# Engineering an antibody Fv against the ORP9 PH domain

The target is the PH domain of human oxysterol-binding protein-related protein 9 (ORP9): ASIMEGPLSKWTNVMKGWQYRWFVLDYNAGLLSYYTSKDKMMRGSRRGCVRLRGAVIGIDDEDDSTFTITVDQKTFHFQARDADEREKWIHALEETIL

The starting Fv, with its heavy and light chains each numbered sequentially: VH: EVQLVESGGGLVQPGKSLKLSCEASGFKFKKREMHWVRQAPGRGLESVAYINSDGDVTKYADAVKGRFTVSRDNAKNLLFLQMNILKSEDTAMYYCARDQGALDYWGQGTMVTVSS VL: DIQMTQSPSSLPASLGDRVTINCQASQDIEGNLNWYQQKPGKAPKLLIYYAFVLEDGVPSRFSGSGSGRDSSFTISSLESEDIGSYYCQQQYDKPPTFGPGTKLEIK

Co-folded model of the target and the binder:
Amino acid sequence: ASIMEGPLSKWTNVMKGWQYRWFVLDYNAGLLSYYTSKDKMMRGSRRGCVRLRGAVIGIDDEDDSTFTITVDQKTFHFQARDADEREKWIHALEETIL
Amino acid sequence: EVQLVESGGGLVQPGKSLKLSCEASGFKFKKREMHWVRQAPGRGLESVAYINSDGDVTKYADAVKGRFTVSRDNAKNLLFLQMNILKSEDTAMYYCARDQGALDYWGQGTMVTVSS
Amino acid sequence: DIQMTQSPSSLPASLGDRVTINCQASQDIEGNLNWYQQKPGKAPKLLIYYAFVLEDGVPSRFSGSGSGRDSSFTISSLESEDIGSYYCQQQYDKPPTFGPGTKLEIK
């Protein structure tokens, strides 16, 4: 498939903390887009995106559910529901970055 | 397996204090945000307190602000709720819950009864 | 704090019925809404997170939807084991807040 999509929790700030977004990874475009709901994704109302060229995936070996994407000196923090979900996302992201 | 075990509940008189504990196992406690949620008999669920993974950010329901303090000991995998100036309306089952985007694991609760 | 309302407060239903519970937040919560089931004498159990995503192990007869301030929860065909109370909860702001609950009973 040319895309992967699904929910992930994204760190926003100390006040709101972790917030769910609907993420769409476009393998061909190298773009990770996110929406505040799946309905908004279907209507094309995007909240934001991360261009993956030059991005680096980070992990914490003491936290098997979180990971980071660092690109252009910005770091985005994500939390999956479990280690298996994290690994699926990391695998897809790494393949896209290559 | 994830387990959360609350303790420290009991019968107390109004105006007195009580400290609840929650022992966590089966996950990296220091990496997870935690909550106390209570339920008065026959009533609904009510959030009481929130604490972030480091313990330096806490939030409280209006009904308990200034009277209750949440804290944690990450080295011992313990979550605490210090309840001061207890009122009859604080009578409830108190649950601790793990936050991983939702409250996905709950303990069985410890009952607090505030009665003269 | 974000106030949550929930309707109906009590829902008598027959086995096999489609039942729907509604939840409204006092502001846009951007889909950060969870649903919990609580059976008598038990701790709550997470059923749905992010308004519509089923937790692992939750039967497919349960579903959720919602955007903005409004969310709903549906059981497509009620089974006897579904009796209990249901709570929505926003997790957009801290502290998270719960709806007042819906007691689902066999009529």

All structures and outcomes here are computed predictions, untested by experiment.

## Mutant 1

Changing light tyrosine 49 to phenylalanine ranks far worse than the starting design. This framework tyrosine rests against target Tyr20 and Arg81, and without its hydroxyl the Fv has no reliable pose. The contacts do not explain so large an effect.

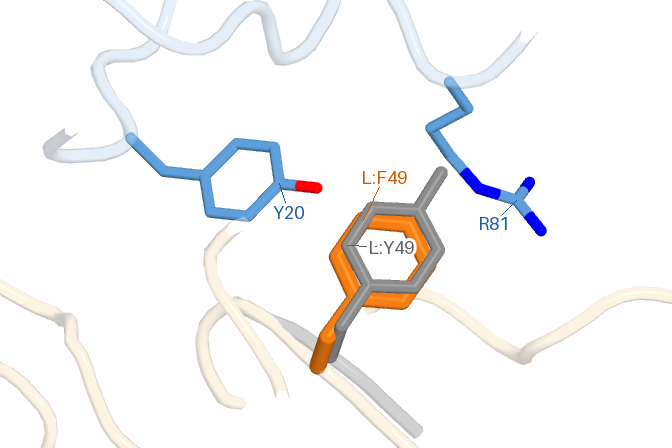
Light tyrosine 49 (gray) to phenylalanine (orange), with target Tyr20 and Arg81 (blue). In every panel, a dashed line is a polar contact in that particular model; the text counts only contacts that most of the models share.

## Mutant 2

Light tyrosine 50 to serine is expected to hurt greatly. The tyrosine lies against target Pro7, Tyr20 and Arg21 and hydrogen-bonds to the backbone of target Trp22. No convincing pose remains, probably because serine is too small to cover this patch.

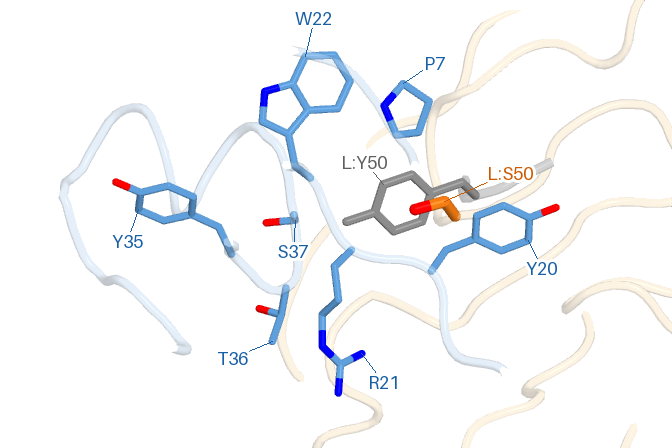
Light tyrosine 50 to serine, with target Pro7, Tyr20, Arg21 and Trp22.

## Mutant 3

With heavy arginine 32 to glutamine, the modelled interface deteriorates severely. The arginine forms a salt bridge with target Asp63, which neutral glutamine cannot do. The pose becomes uncertain, suggesting that positive charge matters here.

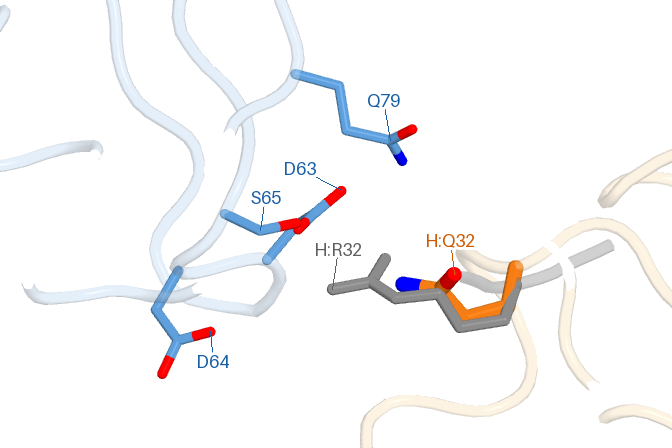
Heavy arginine 32 to glutamine, with target Asp63 and Ser65.

## Mutant 4

Combining heavy aspartate 104 to lysine with light glutamate 30 to tyrosine ranks far worse. The original residues form salt bridges with target Arg81 and Arg21, respectively, and the mutant cannot be placed reliably. Repulsion between lysine and target Arg81 is plausible, but neither substitution is tested alone.

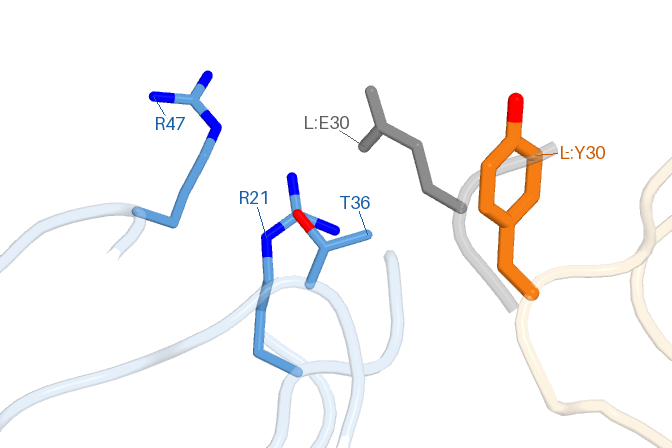
Light glutamate 30 to tyrosine, with target Arg21, Thr36 and Arg47.

## Mutant 5

Light phenylalanine 52 to tyrosine ranks about the same. Both rings contact target Trp22 and Lys38. Tyrosine adds a hydrogen bond to the latter's backbone, which perhaps only offsets the cost of taking its hydroxyl out of water.

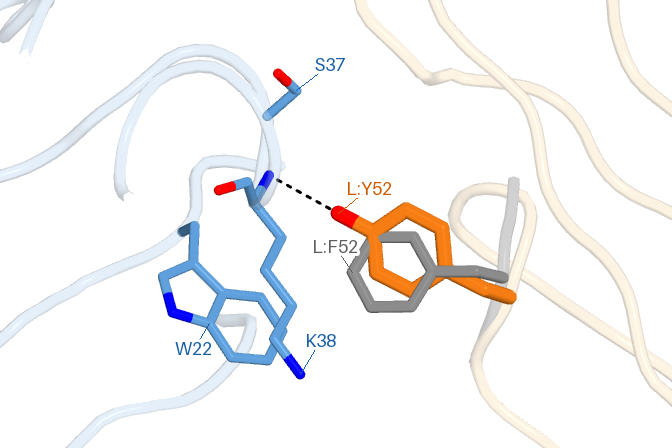
Light phenylalanine 52 to tyrosine, with target Trp22 and Lys38.

## Mutant 6

Heavy lysine 31 to arginine is expected to make little difference. Either cation pairs with target Asp60 and lies against target Glu62 and Asp63, so they seem interchangeable. Neighbouring heavy Arg32 gains a hydrogen bond to target Ser65 without evident benefit.

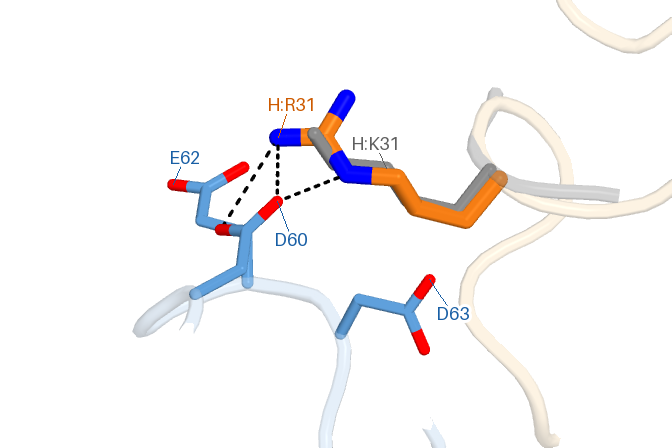
Heavy lysine 31 to arginine, with target Asp60, Glu62 and Asp63.

## Mutant 7

Together, light glutamate 30 to tyrosine and light asparagine 32 to aspartate leave the ranking essentially unchanged. Tyrosine gives up the salt bridge to target Arg21 and sits against target Thr36 and Ser37. Aspartate loses asparagine's hydrogen bonds to target Gln19 and Tyr20.

Other light-chain contacts also disappear, while heavy Lys28 and Val57 reach target Glu62 and Val14, possibly compensating. The starting design remains the current lead.

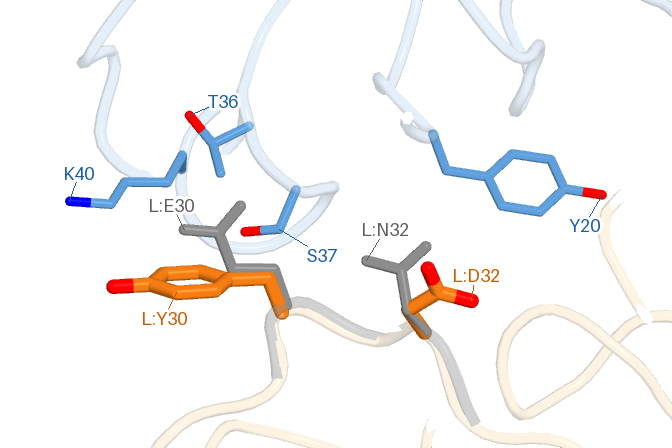
Light glutamate 30 to tyrosine and asparagine 32 to aspartate, with the old binder overlaid on the new pose beside target Tyr20, Thr36 and Ser37.

## Mutant 8

With light tyrosine 92 to serine, the modelled interface improves, and this mutant becomes the current lead. Tyrosine leans on target Lys16, whereas serine hydrogen-bonds to it through both side chain and backbone. The backbone bond to target Gln19 persists, and light Gln91 adds another. The smaller residue may let the loop settle closer.

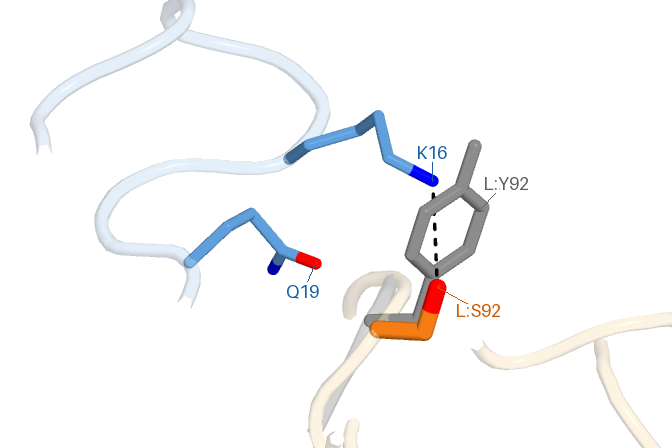
Light tyrosine 92 to serine, with target Lys16 and Gln19.

## Mutant 9

Heavy glycine 101 to methionine, together with light lysine 94 to leucine, ranks far better, and both substitutions join the current lead. Glycine only grazes target Tyr20 and Gln79. Methionine nestles against target Leu8, Ser9, Tyr20, Gln79, Ala80 and Arg81, while its backbone hydrogen-bonds to target Tyr20 and Gln79. Its flexible, nonpolar side chain seems to fill vacant space.

At light 94, where lysine now makes only glancing contact, leucine rests on target Lys16 and forms a backbone-to-backbone hydrogen bond with target Met15. Elsewhere, heavy Glu33 gains a hydrogen bond to target Trp18, although heavy Gln100 loses its bonds to target Ser65 and Ala80, and light Glu30 its bridge to target Arg21. The gain cannot be assigned to either substitution alone.

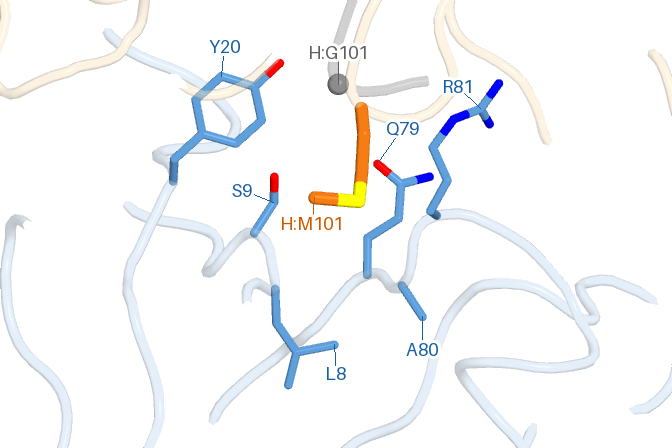
Heavy glycine 101 to methionine, with target Leu8, Ser9, Tyr20 and Gln79 to Arg81.

## Mutant 10

Heavy arginine 32 to lysine, combined with heavy methionine 101 to glycine, is expected to hurt greatly. Lysine preserves arginine's links to target Asp63 and Ser65, while glycine surrenders methionine's packing and backbone bonds. That loss is the likelier cause, though it is not isolated.

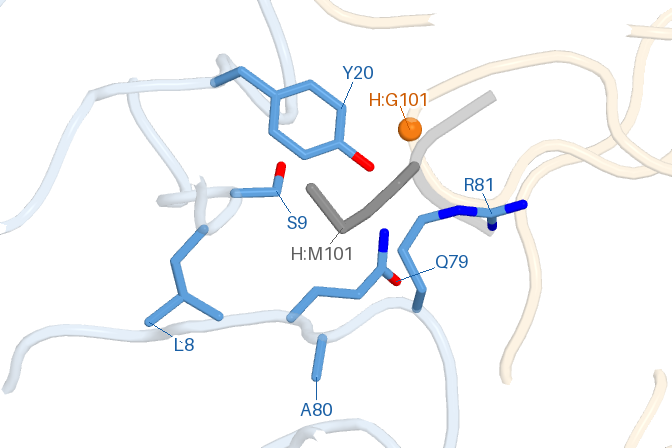
Heavy methionine 101 to glycine, with target Leu8, Tyr20 and Gln79.

## Mutant 11

Reverting heavy methionine 101 to glycine and light serine 92 to tyrosine ranks far worse. Tyrosine keeps the backbone bond to target Gln19 and touches target Lys16, but glycine again leaves the patch around target Tyr20 and Gln79 largely unfilled. Light Leu94 is still present, so by itself it cannot sustain the current lead's advantage.

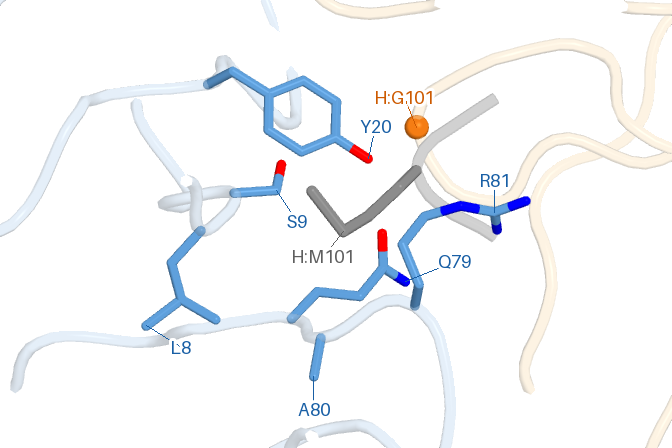
Heavy methionine 101 to glycine, with target Ser9, Tyr20, Gln79 and Arg81.

## Mutant 12

On changing heavy glutamate 33 to aspartate, the modelled interface deteriorates. The charge is conserved, but the hydrogen bond to target Trp18 disappears, probably because aspartate is one methylene shorter. Light Leu94 also loses its contacts with target Met15 and Lys16.

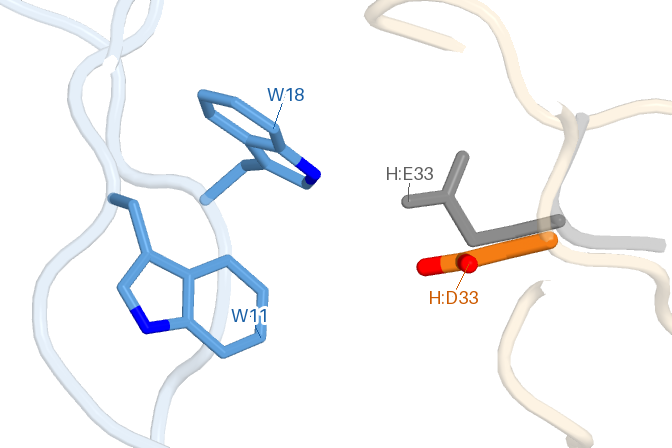
Heavy glutamate 33 to aspartate, with target Trp11 and Trp18.

## Mutant 13

Pairing heavy glutamine 100 to methionine with light phenylalanine 52 to aspartate ranks far worse. Glutamine touches target Ser65 and hydrogen-bonds with target Arg81, whereas methionine only skims them. Aspartate loses the ring's contacts with target Trp22 and Lys38 and finds no lasting partner. Either loss could be responsible.

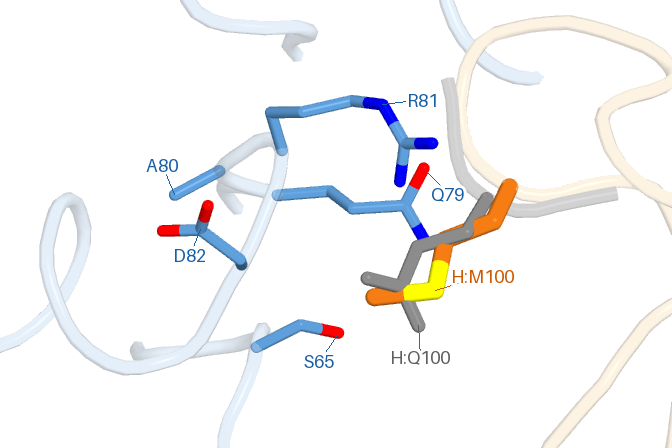
Heavy glutamine 100 to methionine, with target Ser65 and Gln79 to Asp82.

## Mutant 14

Light leucine 94 to isoleucine is expected neither to help nor to hurt, and leucine stays. Both isomers lie against target Lys16. The backbone bond to target Met15 is lost, which suggests it contributes little.

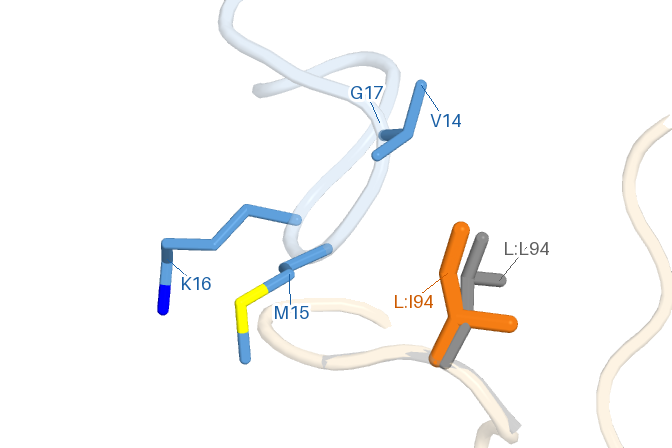
Light leucine 94 to isoleucine, with target Met15 and Lys16.

## Mutant 15

With light tyrosine 50 to phenylalanine and light phenylalanine 52 to isoleucine, the modelled interface improves, and both enter the current lead. Light Phe50 forgoes hydrogen bonds to the backbones of target Trp22 and Thr36, but keeps its packing and extends it to target Thr36 and Ser37. Light Ile52 retains contact with target Lys38 but not Trp22, and light Val53 meets target Pro7.

Set beside the serine in mutant 2, this suggests that the ring at light 50 matters more than the hydroxyl, although the gain belongs to the pair.

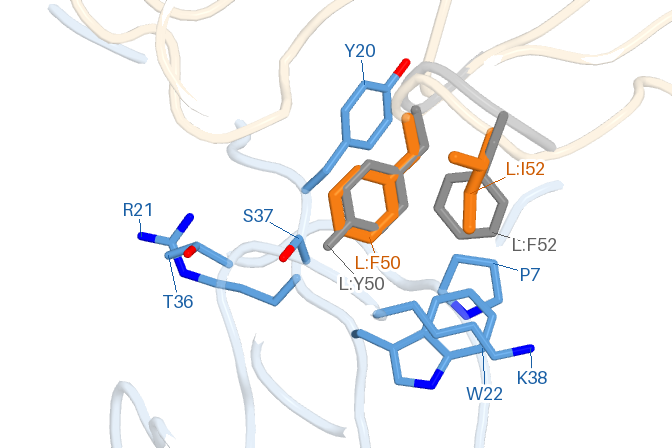
Light tyrosine 50 to phenylalanine and phenylalanine 52 to isoleucine, with target Pro7, Trp22, Thr36 and Lys38.

## Mutant 16

Light aspartate 93 to serine ranks about level with the current lead, so aspartate is kept. The salt bridge to target Lys16 gives way to faint contact with target Met15 and Lys16, implying that this charge pair adds little.

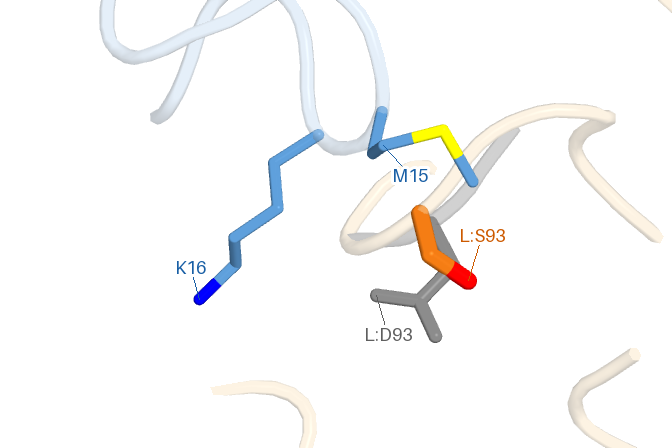
Light aspartate 93 to serine, with target Met15 and Lys16.

## What the predictions favor

The best design is mutant 15, which ranks far better than the start and has a confidently predicted interface. It carries the new residues heavy Met101 and light Phe50, Ile52, Ser92 and Leu94.

Its sequence: VH: EVQLVESGGGLVQPGKSLKLSCEASGFKFKKREMHWVRQAPGRGLESVAYINSDGDVTKYADAVKGRFTVSRDNAKNLLFLQMNILKSEDTAMYYCARDQMALDYWGQGTMVTVSS VL: DIQMTQSPSSLPASLGDRVTINCQASQDIEGNLNWYQQKPGKAPKLLIYFAIVLEDGVPSRFSGSGSGRDSSFTISSLESEDIGSYYCQQQSDLPPTFGPGTKLEIK

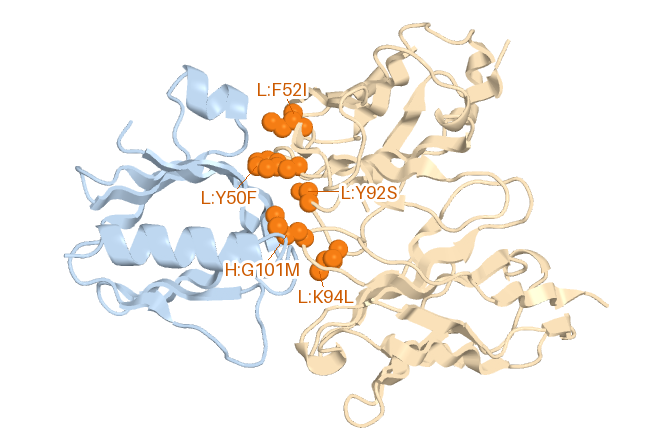
The final complex, with the target pale blue, the binder pale orange and side chains that differ from the start as orange spheres.

On the heavy chain, the predictions favor a long nonpolar side chain at 101, against target Leu8, Tyr20 and Gln79, beside a hydrogen-bonding glutamine at heavy 100. Positive residues at heavy 30 to 32 match target Asp60, Glu62 and Asp63. Heavy Glu33 reaches target Trp18, while heavy Asp104 and light Glu55 pair with target Arg81.

On the light chain, they favor tyrosine at 49, an aromatic ring at 50, a bulky uncharged residue at 52 and a small hydrogen-bonding one at 92. Light 93 tolerates serine, and light 94 takes leucine or isoleucine.

The predictions argue against neutralizing heavy 32, shortening heavy 33, and removing the hydroxyl at light 49 or the ring at light 50. On the weaker evidence of paired substitutions, they also disfavor glycine at heavy 101, methionine at heavy 100, lysine at heavy 104 and aspartate at light 52.